Substitutions in a minibinder against an Edwardsiella Hcp1 protein

The target is an Hcp1-family type VI secretion system effector from Edwardsiella.

Target sequence: MAFDTYIKLDKVDGESTDAKHKKWIEVLGFAWGAGNECSMESGTQGLNTGKATMSVFRITKWMDCASVKLASAAVQGQNFPSLEVEICTQAGDKFAFCIYKFTNVAISSYDCSGASGGSDRPQETIDFAYKEVTWEYIPQDQSGKAGSKIGPEGWSLITNQKK

Starting binder: GRRVEFRFPNAERLSKEEIDRYVAEFEDSADEIEVIEEGGRSEIIFRFEKSSLGDPEEAEKAIKRVMLLLASDEESRQRVLRN

Backbone model:
Amino acid sequence: MAFDTYIKLDKVDGESTDAKHKKWIEVLGFAWGAGNECSMESGTQGLNTGKATMSVFRITKWMDCASVKLASAAVQGQNFPSLEVEICTQAGDKFAFCIYKFTNVAISSYDCSGASGGSDRPQETIDFAYKEVTWEYIPQDQSGKAGSKIGPEGWSLITNQKK
Amino acid sequence: GRRVEFRFPNAERLSKEEIDRYVAEFEDSADEIEVIEEGGRSEIIFRFEKSSLGDPEEAEKAIKRVMLLLASDEESRQRVLRN
Repeated sequence: MAFDTYIKLDKVDGESTDAKHKKWIEVLGFAWGAGNECSMESGTQGLNTGKATMSVFRITKWMDCASVKLASAAVQGQNFPSLEVEICTQAGDKFAFCIYKFTNVAISSYDCSGASGGSDRPQETIDFAYKEVTWEYIPQDQSGKAGSKIGPEGWSLITNQKK
Repeated sequence: GRRVEFRFPNAERLSKEEIDRYVAEFEDSADEIEVIEEGGRSEIIFRFEKSSLGDPEEAEKAIKRVMLLLASDEESRQRVLRN
């Protein structure tokens, strides 16, 4: 299924003209993951789970009108109250089927690649570090409309606990 | 700890004079400039880390200049210039 991904970072305008995401930043892709360190004790105690690990939220995007502010924020260590991410269907009713909300956000890495005289727009990869995340999934029903929401679920990297 | 990198790929297509000019242009603003050559290909990496400049306007100007260097098309250049 093809999808469109939009992000909203406080006071950083992007170029989206989507009716539900006006001035959001359009992204090409994202990566996020969660893990847990597990160990097994001898005998009868079974599997132990350790501290949860959450990756940075990584995006790729074309250079756009947000790029200068994003790179500048990364250099200066600017913090943002929140980062909202909506992954939307392209077919049927357009709705966000996956939503991430991050709080206490900073840009830990900004990479831009391109060359003068080339034919491609410069492409950027940005890592967002955060203190808390929530995520939810909204399946498409058989009529192509938004079904019942699953989540939100959340985690705090400050307390290492479910939110 | 912030890491900000701008990569000029395909630098093997540039003359030594062009590479030297780009390095000289940013040596006062970037924290590190690295020319990497591997297997007949090269790239120039401009790194901006926790800058000692402390002036947000000067940091932003340096970022605009390196983004214009990387802008491969007119639309990207206009997006940078309008900020």

All structures and outcomes here are computed predictions, and none has been tested experimentally.

Round 1 makes A59L and N83Q in the starting binder. Ala59, in the second helix, grazes target Gln76, while C-terminal Asn83 touches target Val68 and hydrogen-bonds to the Cys65 backbone. Consider the pair together: it improves predicted binding and becomes the parent. Leu59 lies against target Val75 and Gln76, and Gln83 hydrogen-bonds to the backbone of Asp64 and Val68. Either longer side chain could account for the gain.

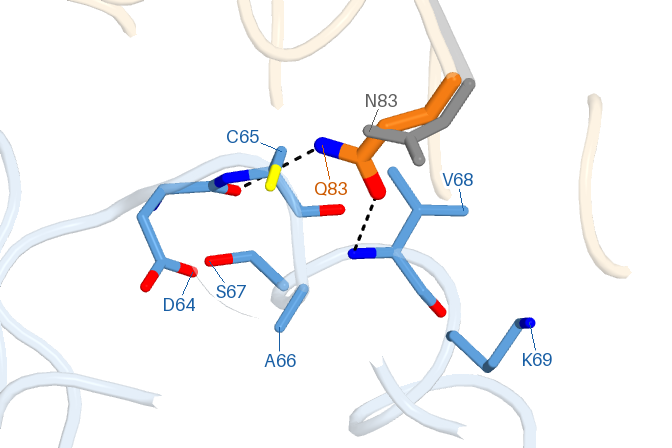
N83Q near target Asp64, Cys65 and Val68, with the old side chain gray, the new one orange and target residues blue. Dashes in these pictures mark polar contacts in a single prediction; the description keeps to bonds found in a majority of the models.

Round 2 makes V80L in the third helix, where valine only brushes target Met63 and Val68. Once this variant is adopted, the binder is predicted to bind more tightly, so it is the new parent. Leu80 settles against Met63, probably because its extra length closes a hydrophobic gap. Binder Gln83 loses its recent hydrogen bonds, so they seem dispensable.

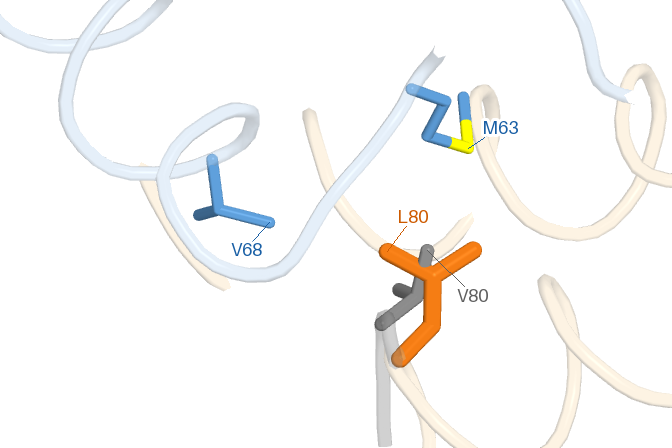
V80L beside target Met63 and Val68.

Round 3 makes F6Y in the first strand, where phenylalanine rests against target Tyr110 and Cys112. Where this substitution is made, predicted affinity falls sharply. Tyr6 keeps the same neighbors, but binder Arg3 loses its backbone pairing with target Ser108. The added hydroxyl may be too polar or bulky for the site.

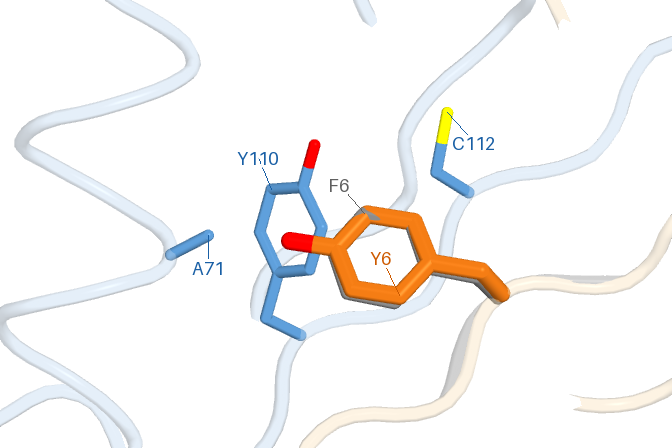
F6Y among target Ala71, Tyr110 and Cys112.

Round 4 makes E5K. In the first strand, Glu5 pairs through its backbone with target Tyr110 and Cys112, and sits near the like charge of Asp111. Against the target, the variant is predicted to perform far worse than the parent. Lys5 keeps the pairing and touches Asp111, though binder Arg3 again separates from target Ser108. Charge alone would suggest a gain, and the contacts do not explain so large a loss.

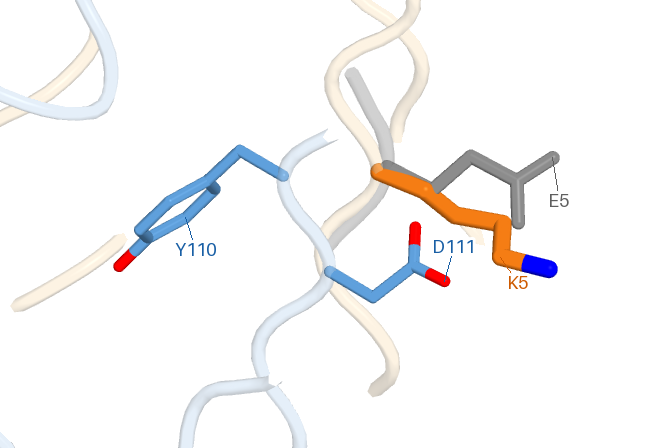
E5K beside target Tyr110 and Asp111.

Round 5 makes R2I and E49P, both in loops. Arg2 hydrogen-bonds to the backbone of target Ala74 and Val75 and touches Gly77, while Glu49 skims Val75. Judged against the parent, the pair confers greatly diminished binding in the prediction. Ile2 contacts target Ser108 instead, and Pro49 stays marginal. Losing arginine's hydrogen bonds at the end of a target helix is a plausible cause, but proline could also strain its loop.

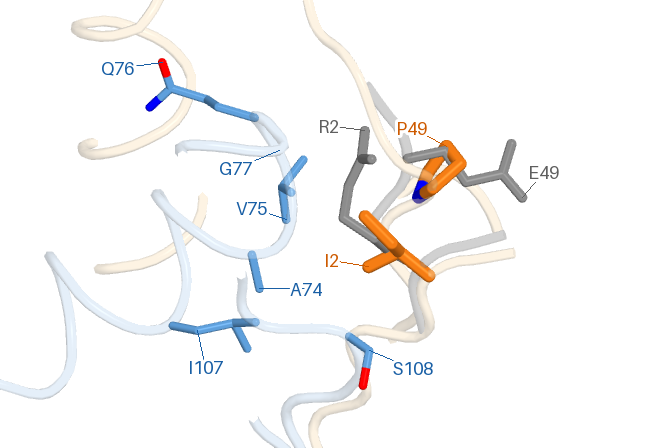
R2I and E49P with target Ala74 to Gly77, Ile107 and Ser108.

Round 6 makes F48V in the third strand, where phenylalanine leans on target Val75. With F48V, the binder is expected to hold the target less firmly. Val48 hardly reaches Val75, and binder Arg3 loses both its backbone pairing and its salt bridge to target Asp111. The large ring may brace the nearby binding strand as well as cover Val75.

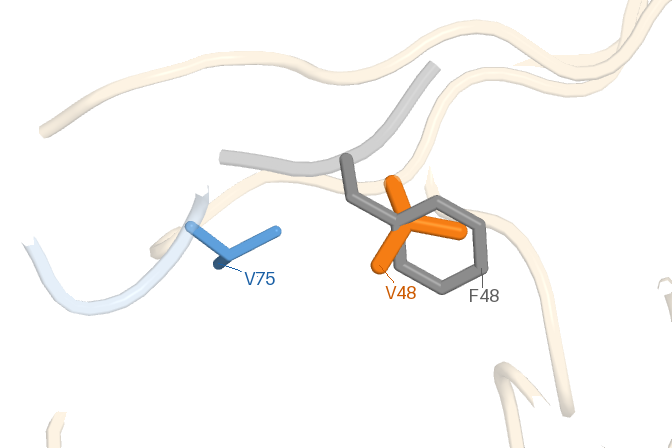
F48V next to target Val75.

Round 7 makes P56A and D73E. Pro56, in the second helix, meets target Gln76, and loop residue Asp73 lies against target Asp120 and Arg121. Consider this combination, which worsens predicted binding. Ala56 has little contact with Gln76, and Glu73 only skims target Ser119 and Arg121. Both sites appear to fit more loosely, and their effects cannot be separated.

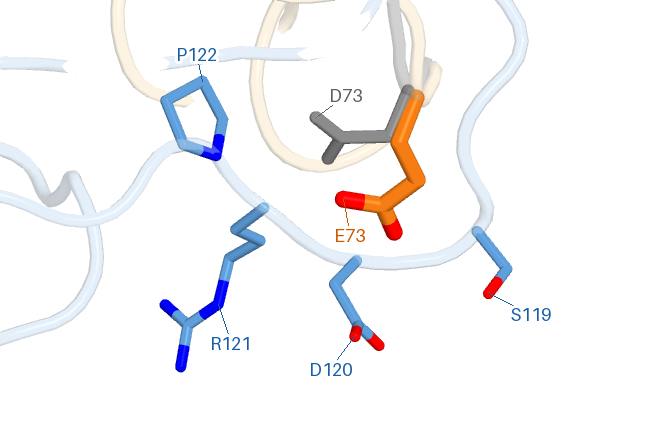
D73E by target Ser119, Asp120, Arg121 and Pro122.

Round 8 makes S76I in the third helix, where serine lightly touches target Met63, Arg121 and Pro122. Once isoleucine is in place, the binder is predicted to bind more loosely. Ile76 gains contact with Met63 and Arg121, but binder Leu70, Ala71 and Asp73 lose contact with target Ser113, Pro122 and Arg121, respectively. The branched side chain may wedge the neighboring loops apart.

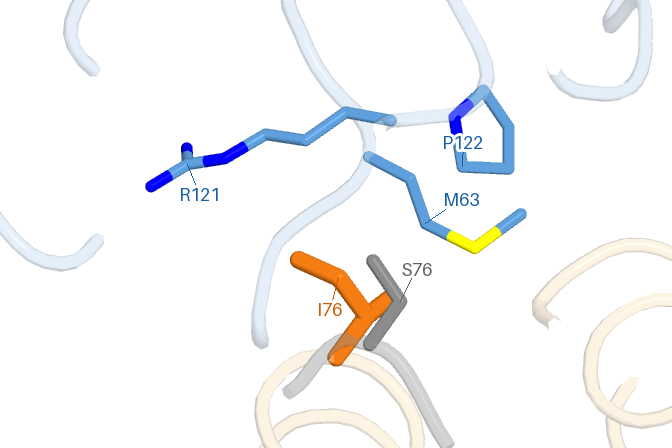
S76I among target Met63, Arg121 and Pro122.

Round 9 makes V4L in the first strand, where valine nestles among target Ala74, Val75 and Tyr110. Where V4L is made, computed affinity drops steeply. Leu4 trades Ala74 for Ala71, and binder Arg3 loses its pairing with target Ser108. Valine favors strands and probably fills this space already, so leucine may push the strand out of position.

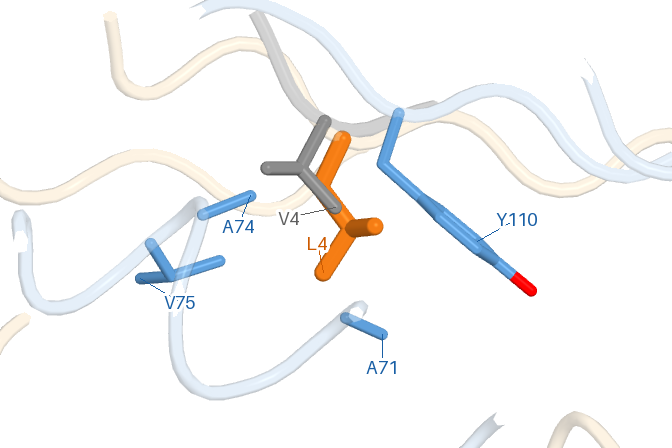
V4L among target Ala71, Ala74, Val75 and Tyr110.

Round 10 makes R2L and E49M, replacing the arginine bonded to the target's Ala74 and Val75 backbone and the glutamate at the fringe of Val75. The variant is predicted to perform far worse than the parent. Neither new side chain makes firm contact, and binder Arg3 loses its links to target Ser108 and Asp111. As in round 5, the missing arginine is a suspect, though it is not changed alone.

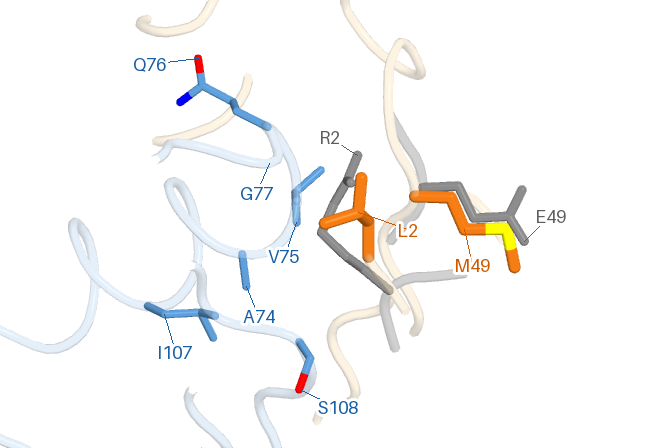
R2L and E49M with target Ala74 to Gly77, Ile107 and Ser108.

Round 11 makes F6H and S72T. Phe6 sits against target Tyr110 and Cys112, while loop residue Ser72 hydrogen-bonds to the target's Ala115 backbone and touches Gly118. Judged against the parent, the pair confers much weaker predicted binding. His6 keeps its neighbors, but Thr72 loses the hydrogen bond. Either could be responsible, although both replacements of Phe6 fit the idea that this site disfavors polar rings.

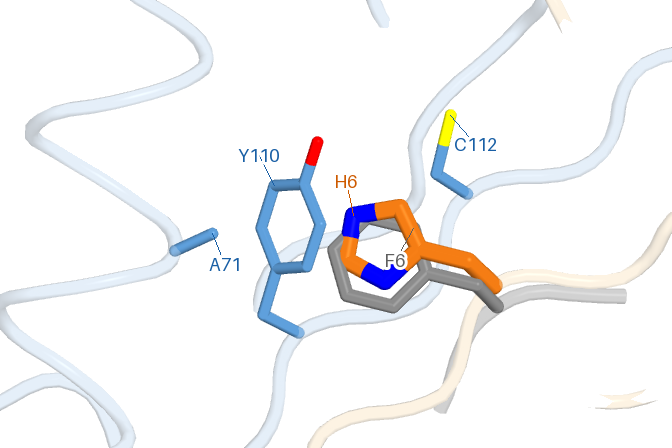
F6H among target Ala71, Tyr110 and Cys112.

Round 12 makes R2E and P56A, removing the arginine that bonds to target Ala74 and Val75 and the proline that meets Gln76. With both, the modelled binder holds the target less firmly. Glu2 touches target Ser108, and Ala56 again nearly leaves Gln76. Glutamate cannot donate arginine's hydrogen bonds, which may matter, but P56A also appeared in an earlier loss.

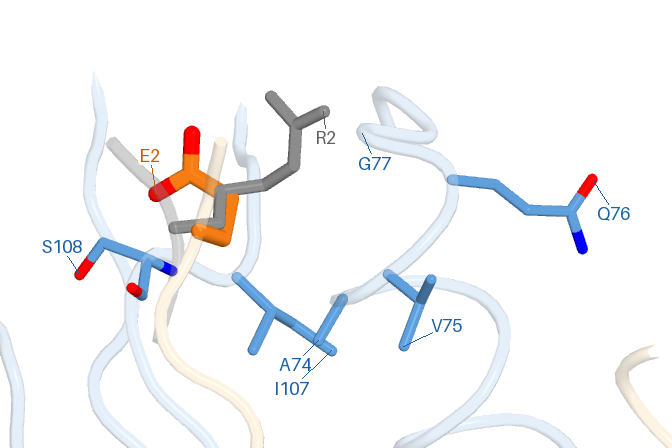
R2E with target Ala74 to Gly77, Ile107 and Ser108.

Round 13 makes E49V, at the loop glutamate that grazes target Val75. Consider this substitution alone: it leaves predicted binding about the same, and the parent stays. Val49 has no consistent target contact. The glutamate seems to contribute little, which points toward Arg2 in rounds 5 and 10 without clearing proline or methionine.

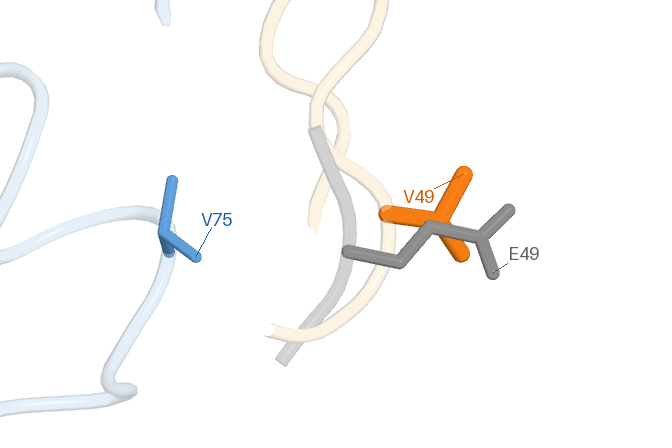
E49V near target Val75.

Round 14 makes E60D in the second helix, where glutamate touches target Val68 and Ser72. Once aspartate is in place, the binder is predicted to bind about as before, and the parent is kept. Asp60 retains Val68 and hydrogen-bonds to target Ser72. Either acid seems to fit, and the new bond brings no clear benefit.

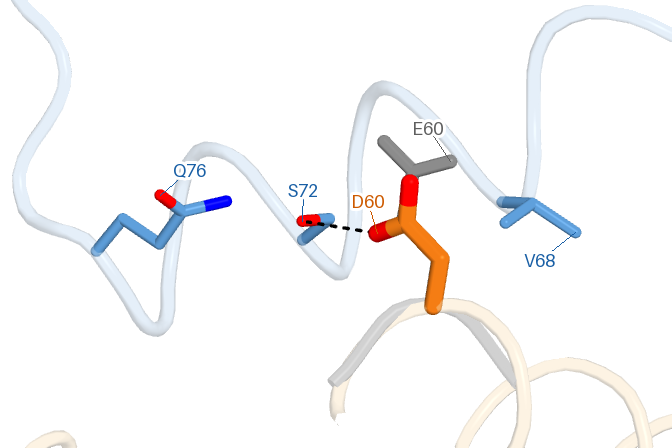
E60D near target Val68, Ser72 and Gln76.

Round 15 makes P9L in the first strand, where proline lies against target Gly114 and Ala115 and pairs with the Ser116 backbone. Where P9L is made, predicted affinity climbs, and the variant becomes the parent. Leu9 keeps those contacts and adds a backbone hydrogen bond with Gly114. Unlike proline, leucine has a backbone NH to donate, which likely strengthens the pairing of the strands.

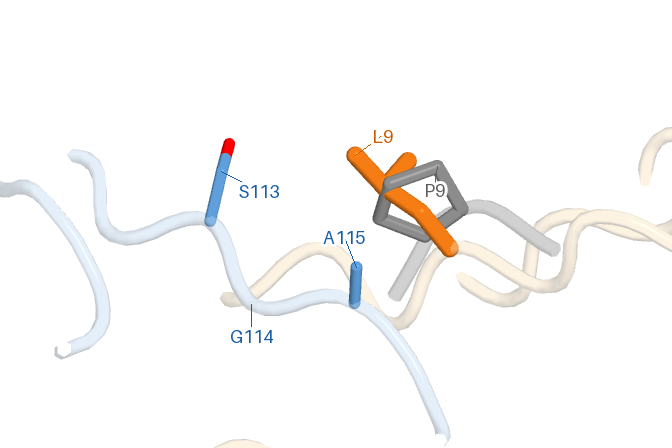
P9L beside target Ser113, Gly114 and Ala115.

The best design carries P9L, A59L, V80L and N83Q. It is predicted to bind far better than the start, with a confidently modelled interface.

Final binder: GRRVEFRFLNAERLSKEEIDRYVAEFEDSADEIEVIEEGGRSEIIFRFEKSSLGDPEELEKAIKRVMLLLASDEESRQRLLRQ

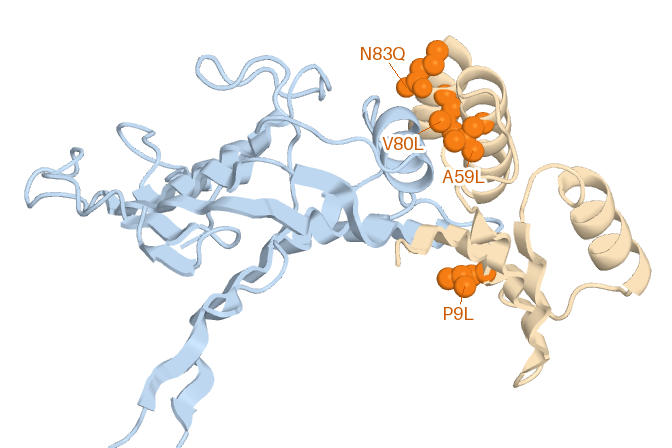
The final complex, with the target pale blue, the binder pale orange and side chains that differ from the start as orange spheres.

The predictions favor a binder whose residues 3 to 9 pair as a strand with target Ser108 to Ser116, with a backbone donor at position 9. Along this strand they favor compact Val4 and nonpolar Phe6 against target Tyr110, and they prefer Glu5 to lysine despite the nearby Asp111. Arg2 appears worth keeping for its hydrogen bonds to the target's Ala74 and Val75 backbone, though it was never tested alone.

Around the strand, the predictions favor hydrophobic cover: binder Phe48 and probably Leu59 on target Val75, and Leu80 on target Met63. Binder Ile63 and Met67 also line the target helix around Val68 but were not varied. Binder position 76 does better with small serine than with isoleucine, while position 49 tolerates valine and position 60 either acid. The changes to avoid are extra bulk at binder positions 4 and 76, a polar ring at 6, a small side chain at 48, and probably anything that loosens the strand pairing.